Engineer: The target is the anaerobic ribonucleoside-triphosphate reductase activating protein from Saganbacteria, or possibly one domain of it: MTNLEIRGLIETSFLDWDGKIVATIYVPRCNFRCPFCHNSGLIENPDHHEIIPLEKIEDLLLKHKDFMDGICLTGGEPTLHNKKGLLEFIKRIKNLGFLVKFDSNGTSPETLQDLIKQKLIDYIAMDIKGPLDQRYDKLSGVKTNLHKIKQSIEIIMTSGLAYEFRTTVVASLLDTGDIEDIARHIAGAEKFVLQQFVPEHTWAESLRSVKAYERSKLEEMAQVAKPYVTKTLIRGA

The starting design is an 83-residue minibinder: MERIEELLEELNEEELEVERLIARRLEKYLKVNDDPDDIRDAFDFIYDSLKEQENSSPDDENVDWSLIIAVFRELAKEYEESL

This is the structural model for those sequences.
């Protein structure tokens, strides 16, 4: 039985989970190749990042238990580690009395269902890269199994957990019509987040010169999403 | 305790959610901890955490880390003066 491989750590974050103070934990490798990804080093060259011992995270949380609420688990794609220590690590955190926010691209509805069924996670943030049709692959950078994405959406929406769906609004790849199409596909969702695109250090060099949308444009997009979802937020802008 | 919360309300701006989170956690901590060394360590932890966050999130226009850190340092000074 291997321990979960962890290659990045932000010891304290005030922004990765609203109203909570968390350690943000990055796992290596992803099954997507999003051109706008800022974690490309964790995917291309994971061995260039030092391994973070699991005990360091547990010690950090316990030392500061009066202030720390838990962890945000992200990185590459955490569900890739399902049988490589993922669940065991989350159980260790939960057994210490801490909360878990789980980030995923939604390619493993099976892993999400297992985590939900075992009550191992407290909040789910699922990326929806683009409209749920052939346009998706342009954002994910791979041929994407949309059936799995749709299954994950349904599992999350019926889970009883707090959650959000979020889309990075890449100015050269997504427009207002695309955002409305996404919102329609998640109609009835509690929370949809429009994440501002950050061109610095994107995996695709061509995106580094793309000017991000102004806040007012993101507000227009949030407005067209409103009829479909309970709450729409803009993050990073 | 109530002084920290009161000070934040006097500086109340629409984008002070991180400050409110910190203030509520400090208030809870200070109700049950009175050792000066432990309190100093708690303030140091929060300060170091805010500096780390500022360094990793410099471009977030919704969050003015310099203001947050300045408010926190004023809160810490006010608490020390109340001892």
């Amino acid at each position: 039985m291997t321990n979960l491989e962890i290659r990045g750590l932000i010891e304290t974050s005030f922004l990765d989970w609203d109203g909570k103070i968390v350690a943000t934990i990055y796992v290596p490798r992803c099954n997507f190749r999003c051109p706008f990804c800022h974690n490309s080093g964790l995917i291309e060259n994971p061995d260039h990042h030092e391994i973070i011992p699991l005990e360091k995270i547990e010690d950090l949380l316990l030392k500061h238990k009066d202030f720390m609420d838990g962890i945000c688990l992200t990185g590459g794609e955490p569900t890739l580690h399902n049988k490589k220590g993922l669940l065991e690590f989350i159980k260790r955190i939960k057994n210490l009395g801490f909360l878990v926010k789980f980030d995923s691209n939604g390619t493993s509805p099976e892993t999400l269902q297992d985590l939900i069924k075992q009550k191992l996670i407290d909040y789910i943030a699922m990326d929806i890269k683009g409209p749920l049709d052939q346009r998706y692959d342009k954002l994910s950078g791979v041929k994407t199994n949309l059936h799995k994405i749709k299954q994950s959406i349904e599992i999350i929406m019926t889970s009883g957990l707090a959650y959000e769906f979020r889309t990075t609004v890449v100015a050269s790849l997504l427009d207002t019509g695309d955002i409305e199409d996404i919102a329609r596909h998640i109609a009835g969702a509690e929370k949809f987040v429009l994440q501002q695109f950050v061109p610095e250090h994107t995996w695709a060099e061509s995106l580094r010169s793309v000017k991000a949308y102004e806040r007012s444009k993101l507000e227009e997009m949030a407005q067209v999403a409103k009829p479909y979802v309970t709450k729409t937020l803009i993050r990073g802008a | 305790m109530e002084r920290i919360e009161e000070l934040l309300e006097e500086l109340n701006e629409e984008e002070l959610e991180v400050e409110r989170l910190i203030a509520r956690r400090l208030e809870k901590y200070l109700k049950v901890n009175d050792d000066p060394d432990d309190i100093r360590d708690a303030f140091d932890f929060i300060y170091d955490s805010l500096k780390e966050q500022e360094n990793s999130s410099p471009d977030d226009e919704n969050v003015d880390w310099s203001l947050i850190i300045a408010v926190f340092r004023e809160l810490a000074k006010e608490y020390e003066e109340s001892l």

How does it sit?

Analyst: Mainly, its second and third helices lie across target loops carrying F14 and F67. Binder V18, I22, L50 and W65 gather around F14, and Y29, A42, F45 and I46 around F67. Binder R25 forms a salt bridge with target D69. All structures and outcomes here come from computer prediction, not measurement.

Engineer: Binder F45, in helix 3, rests against target H64 and F67, and loop residue V63 against target L15. With F45P/V63W, would predicted binding suffer?

Analyst: Yes, badly, and the model cannot place the binder reliably. Proline removes an aromatic contact and probably disrupts the helix, though the bulky tryptophan may contribute.

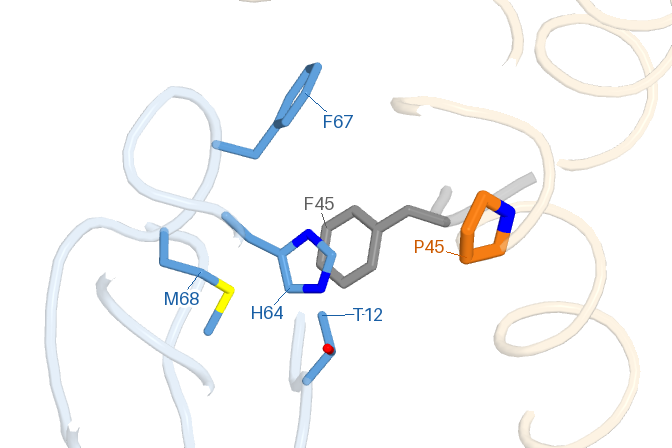
F45P overlaid on the earlier pose near target T12, H64, F67 and M68, with the old side chain gray, the new orange and target residues blue. Each close-up shows one of several predicted models, with close polar atoms joined by dashes; only those that persist from model to model count as bonds in the text.

Engineer: In helix 3, S49 hydrogen-bonds to target T12, and Q53 to the backbone of target F14. S49D/Q53E: good idea or bad?

Analyst: Bad idea; predicted binding drops sharply, leaving no dependable pose. Carboxylates are probably costly to bury beside F14, and cannot donate hydrogen bonds to backbone carbonyls.

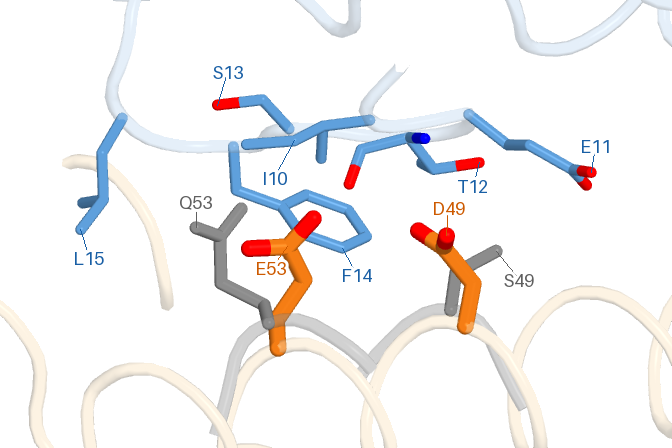
S49D/Q53E overlaid on the earlier pose beside target residues I10 through L15.

Engineer: L21, in helix 2, lies against target G19, K20 and I21, while loop residue N62 bonds to the backbone of target A237. Which way does predicted affinity move with L21F/N62H?

Analyst: It stays about level. Phenylalanine covers the same patch as leucine, while histidine only grazes A237. Both positions seem to have some latitude. The starting design stays.

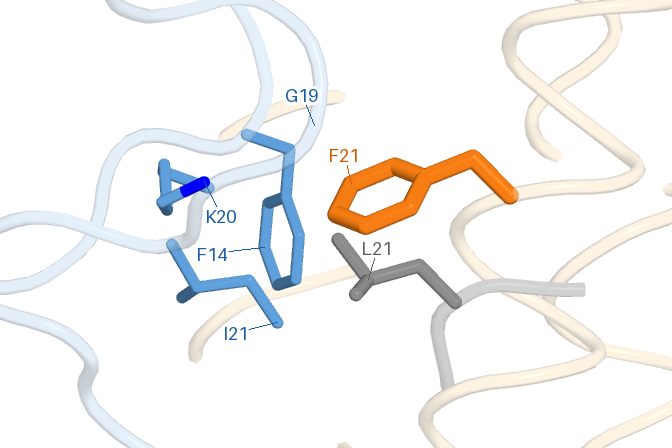
L21F beside target F14, G19, K20 and I21.

Engineer: In helix 3, L50 touches target F14, and E52 sits near the like charge of target E11. Estimate whether L50K/E52D improves, impairs or maintains binding.

Analyst: It likely impairs it. K50 makes no lasting contact. D52 bonds to the backbone of target T12 but remains near E11, and binder S49 loses its bond to T12. Replacing hydrophobic cover on F14 with a charge is a plausible cause.

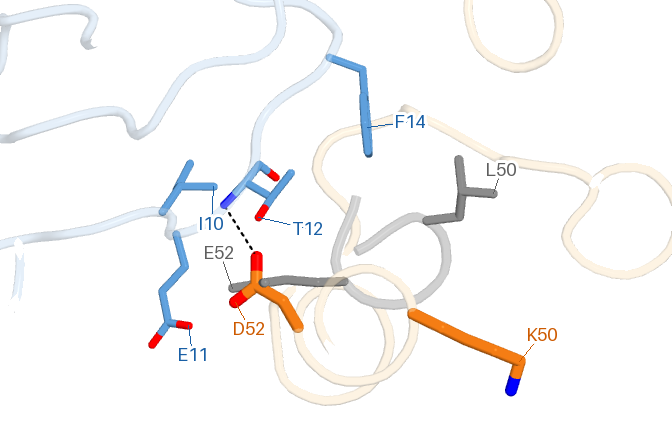
L50K/E52D near target I10, E11, T12 and F14.

Engineer: Q53 bonds to target F14's backbone, and N62 to target A237's. Does Q53N/N62D gain or lose predicted affinity?

Analyst: It gains, becoming the best design so far. The shorter N53 bonds to the backbones of both T12 and F14. D62 forms a salt bridge with target R215 and bonds to the backbone of G236. Either change could explain the gain.

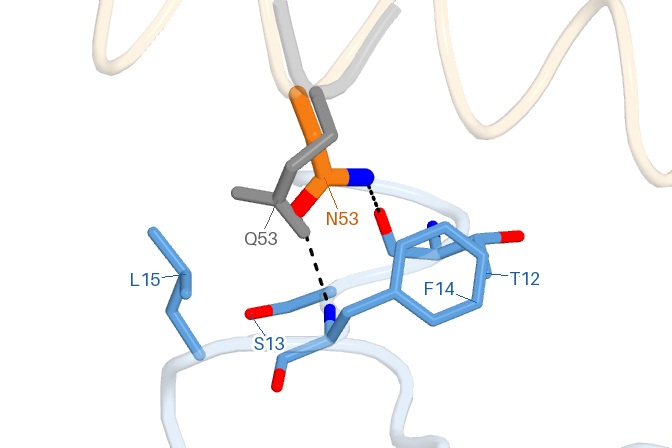
Q53N beside target T12, S13, F14 and L15.

Engineer: L21 covers target G19 through I21. Its helix neighbor R25 pairs with target D69 and bonds to F67's backbone. Before I order L21F/R25M, is it expected to hurt binding?

Analyst: Yes, predicted binding suffers greatly. F21 keeps its patch and adds target F14, but M25 merely touches F67, losing the salt bridge and hydrogen bond. Since L21F is tolerated in another mutant, losing arginine is the likelier cause.

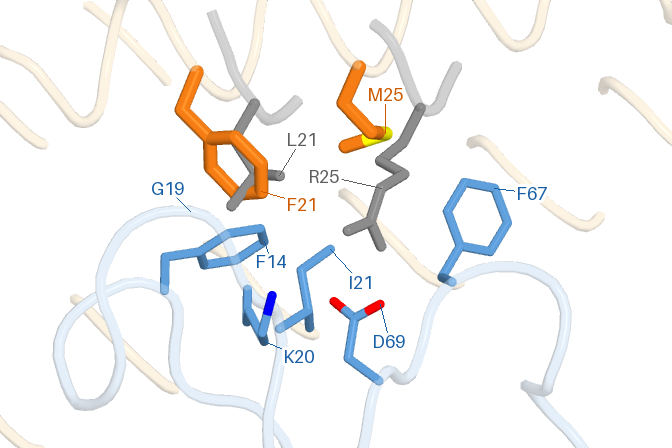
L21F/R25M with target F14, G19, K20, I21, F67 and D69.

Engineer: E52 now touches target I10 and bonds to the backbones of E11 and T12, while N53 bonds to those of T12 and F14. With E52I/N53E, would predicted binding suffer?

Analyst: Yes. I52 has no stable partner. E53 finds hydrogen bonds along target S13 through L15, but approaches the negative D16. Lost bonds to T12 and charge repulsion may outweigh those additions.

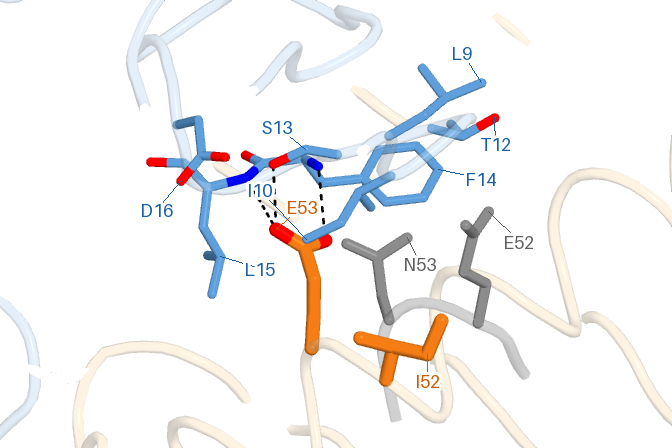
E52I/N53E near target I10, T12, S13, F14, L15 and D16.

Engineer: A42, in helix 3, touches target F67, and E52 lies along target I10 through T12. A42Y/E52L: good idea or bad?

Analyst: Neither, really; predicted binding holds steady. Y42 contacts F67 and bonds to target D66's backbone. L52 lies against I10 through T12 without glutamate's hydrogen bonds, so gains and losses may cancel. The Q53N/N62D design stays.

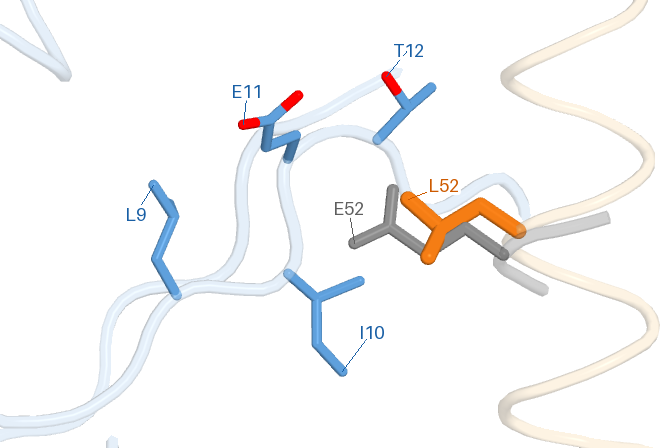
E52L beside target L9, I10, E11 and T12.

Engineer: F45 contacts target H64, F67 and M68. S49 bonds to target T12 and touches F14. Which way does predicted affinity move with F45Y/S49A?

Analyst: Upward, and both mutations carry forward. Y45 stays against H64 and F67 and now hydrogen-bonds to T12, while A49 still fits against T12 and F14. Tyrosine seems to take over serine's polar role, though neither mutation is tested alone.

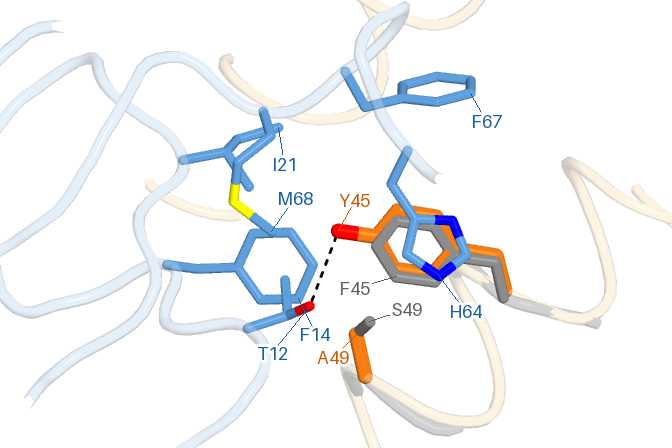
F45Y/S49A among target T12, F14, I21, H64, F67 and M68.

Engineer: L26, in helix 2, touches target F67, L50 touches target F14, and E52 bonds to the backbone at target E11 and T12. What is your binding estimate for L26N/L50Y/E52M?

Analyst: Likely a severe impairment, with no trustworthy pose. Asparagine removes hydrophobic surface beside F67, and tyrosine may crowd F14. Methionine cannot keep glutamate's bonds, though leucine is tolerated there alongside A42Y. The causes cannot be separated.

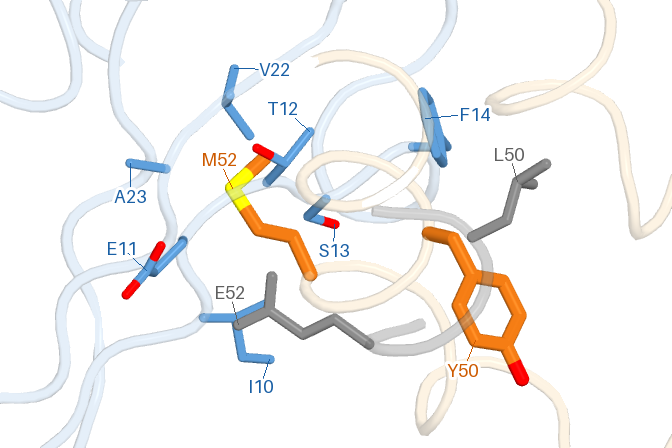
L50Y/E52M overlaid on the earlier pose near target I10 through F14, V22 and A23.

Engineer: Y29, in helix 2, rests on target D66 and F67, A49 on target T12 and F14, and D62 bonds to target G236's backbone. Does Y29N/A49T/D62S gain or lose predicted affinity?

Analyst: It loses heavily, and its placement becomes uncertain. Position 29 gives up its ring, and branched threonine may be too large where serine and alanine fit. D62S could also contribute.

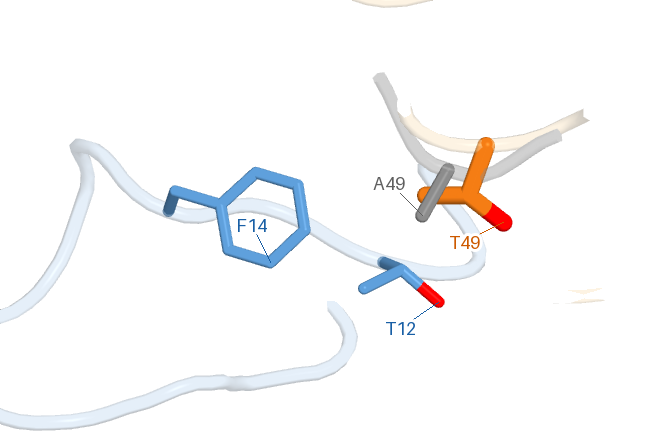
A49T beside target T12 and F14.

Engineer: Y29 contacts target D66 and F67, and A42 also meets F67. S57, ending helix 3, just brushes target L15. Before I order Y29F/A42G/S57Y, is it expected to hurt binding?

Analyst: No, it is predicted to help, and becomes the best design so far. F29 keeps the ring contacts, while G42 hardly reaches F67. Y57 lies against target L15 and D16 and hydrogen-bonds to S13 and D16. Binder D59 also meets target V198, near E200. The tyrosine's added reach is a plausible, unisolated reason.

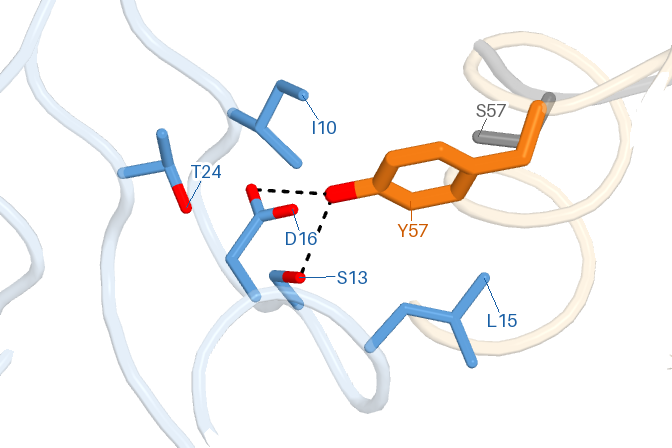
S57Y near target I10, S13, L15, D16 and T24.

Engineer: Y57 bonds to target S13 and D16, and loop residue D59 touches target V198. With Y57L/D59G, would predicted binding suffer?

Analyst: Yes. L57 keeps only target L15, and G59 loses steady contact. Hydrophobic bulk alone apparently cannot replace tyrosine, though glycine may also loosen the loop.

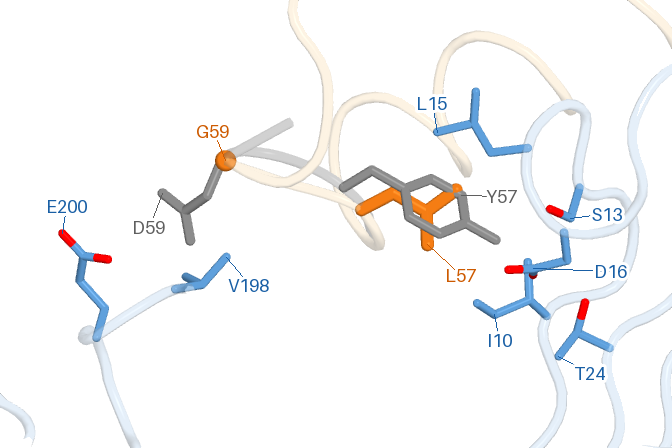
Y57L/D59G near target S13, L15, D16, V198 and E200.

Engineer: From the same Y57, on target S13, L15 and D16, and D59, on target V198, consider Y57D/D59Q. Good idea or bad?

Analyst: Bad idea; predicted binding drops. Q59 keeps V198, but D57 touches only L15. Both weaker mutants lack tyrosine's ring and its bonds to S13 and D16, which points toward position 57.

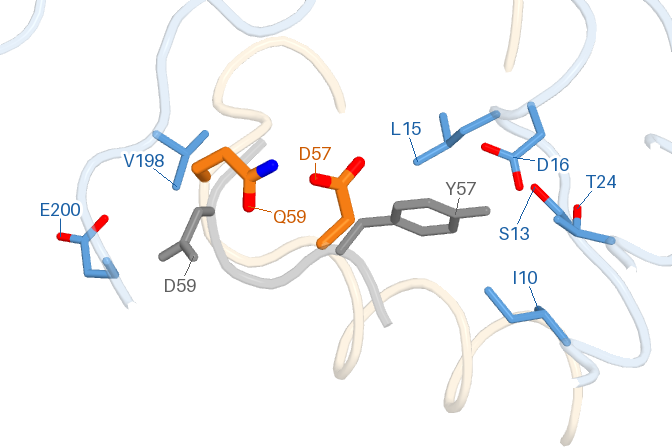
Y57D/D59Q near target S13, L15, D16, V198 and E200.

Engineer: Neither E19, in helix 2, nor loop residue P58 consistently touches the target. Which way does predicted affinity move with E19F/P58A?

Analyst: Upward, so both are kept. Neither new residue makes steady contact either. Binder D62 gains contact with target A237, and D59 no longer sits close to target E200. The loop may settle differently, but the contacts don't clearly explain the gain.

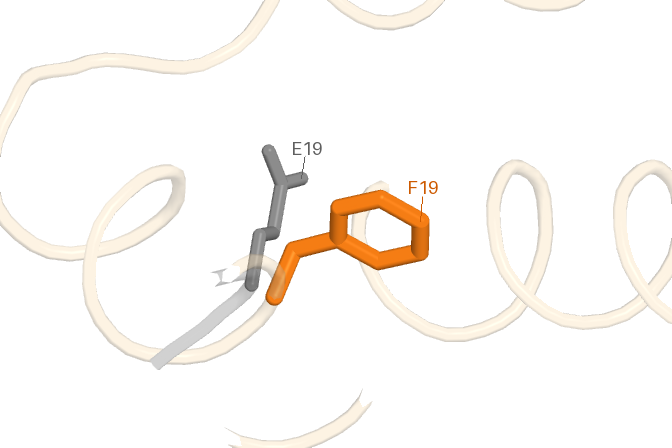
E19F, with no target residue close enough to draw.

Engineer: D59 touches target V198, while D62 lies against target G236 and A237 and bonds to A237's backbone. What is your binding estimate for D59Q/D62V?

Analyst: Likely maintained. Q59 skims target V198, E200 and H201, and V62 keeps G236 and A237 without the hydrogen bond. Neither aspartate seems essential here, further implicating the loss of tyrosine in Y57D/D59Q. These mutations are not kept.

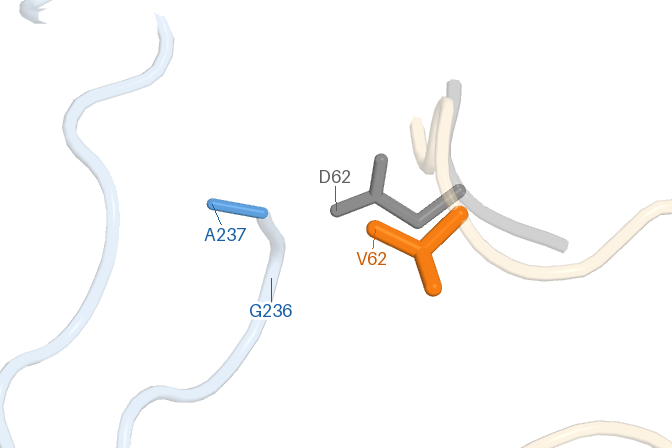
D62V beside target G236 and A237.

Engineer: Which design is best overall?

Analyst: The one carrying E19F/Y29F/A42G/F45Y/S49A/Q53N/S57Y/P58A/N62D. It has a confidently modelled interface and is predicted to bind far better than the start: MERIEELLEELNEEELEVFRLIARRLEKFLKVNDDPDDIRDGFDYIYDALKENENSYADDEDVDWSLIIAVFRELAKEYEESL

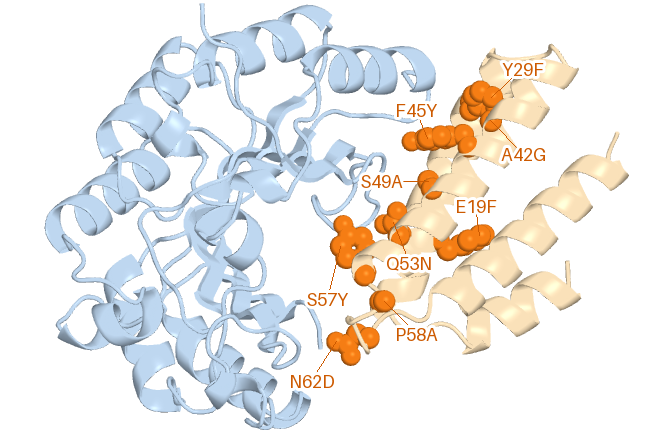
The final complex, with the target pale blue, the binder pale orange and side chains that differ from the start as orange spheres.

Engineer: What does this target want from a binder?

Analyst: The predictions favor hydrophobic cover on its F14 and F67, bordered by well-placed polar groups. For F14, the binder supplies V18, I22, L50, W65 and a small residue at 49. For F67, it supplies I46 and aromatic rings at 29 and 45. Favored polar partners are R25 for target D69, Y45 for T12, N53 for the T12 and F14 backbone, and Y57 for S13 and D16. Binder positions 21, 42, 59 and 62 allow some variety, and 52 depends on the substitution.

Because the mutations come in groups, the cautions are inferences. The predictions argue against proline at 45, acidic residues at 49 or 53, threonine at 49, lysine or tyrosine at 50, and giving up R25, Y57 or the ring at 29.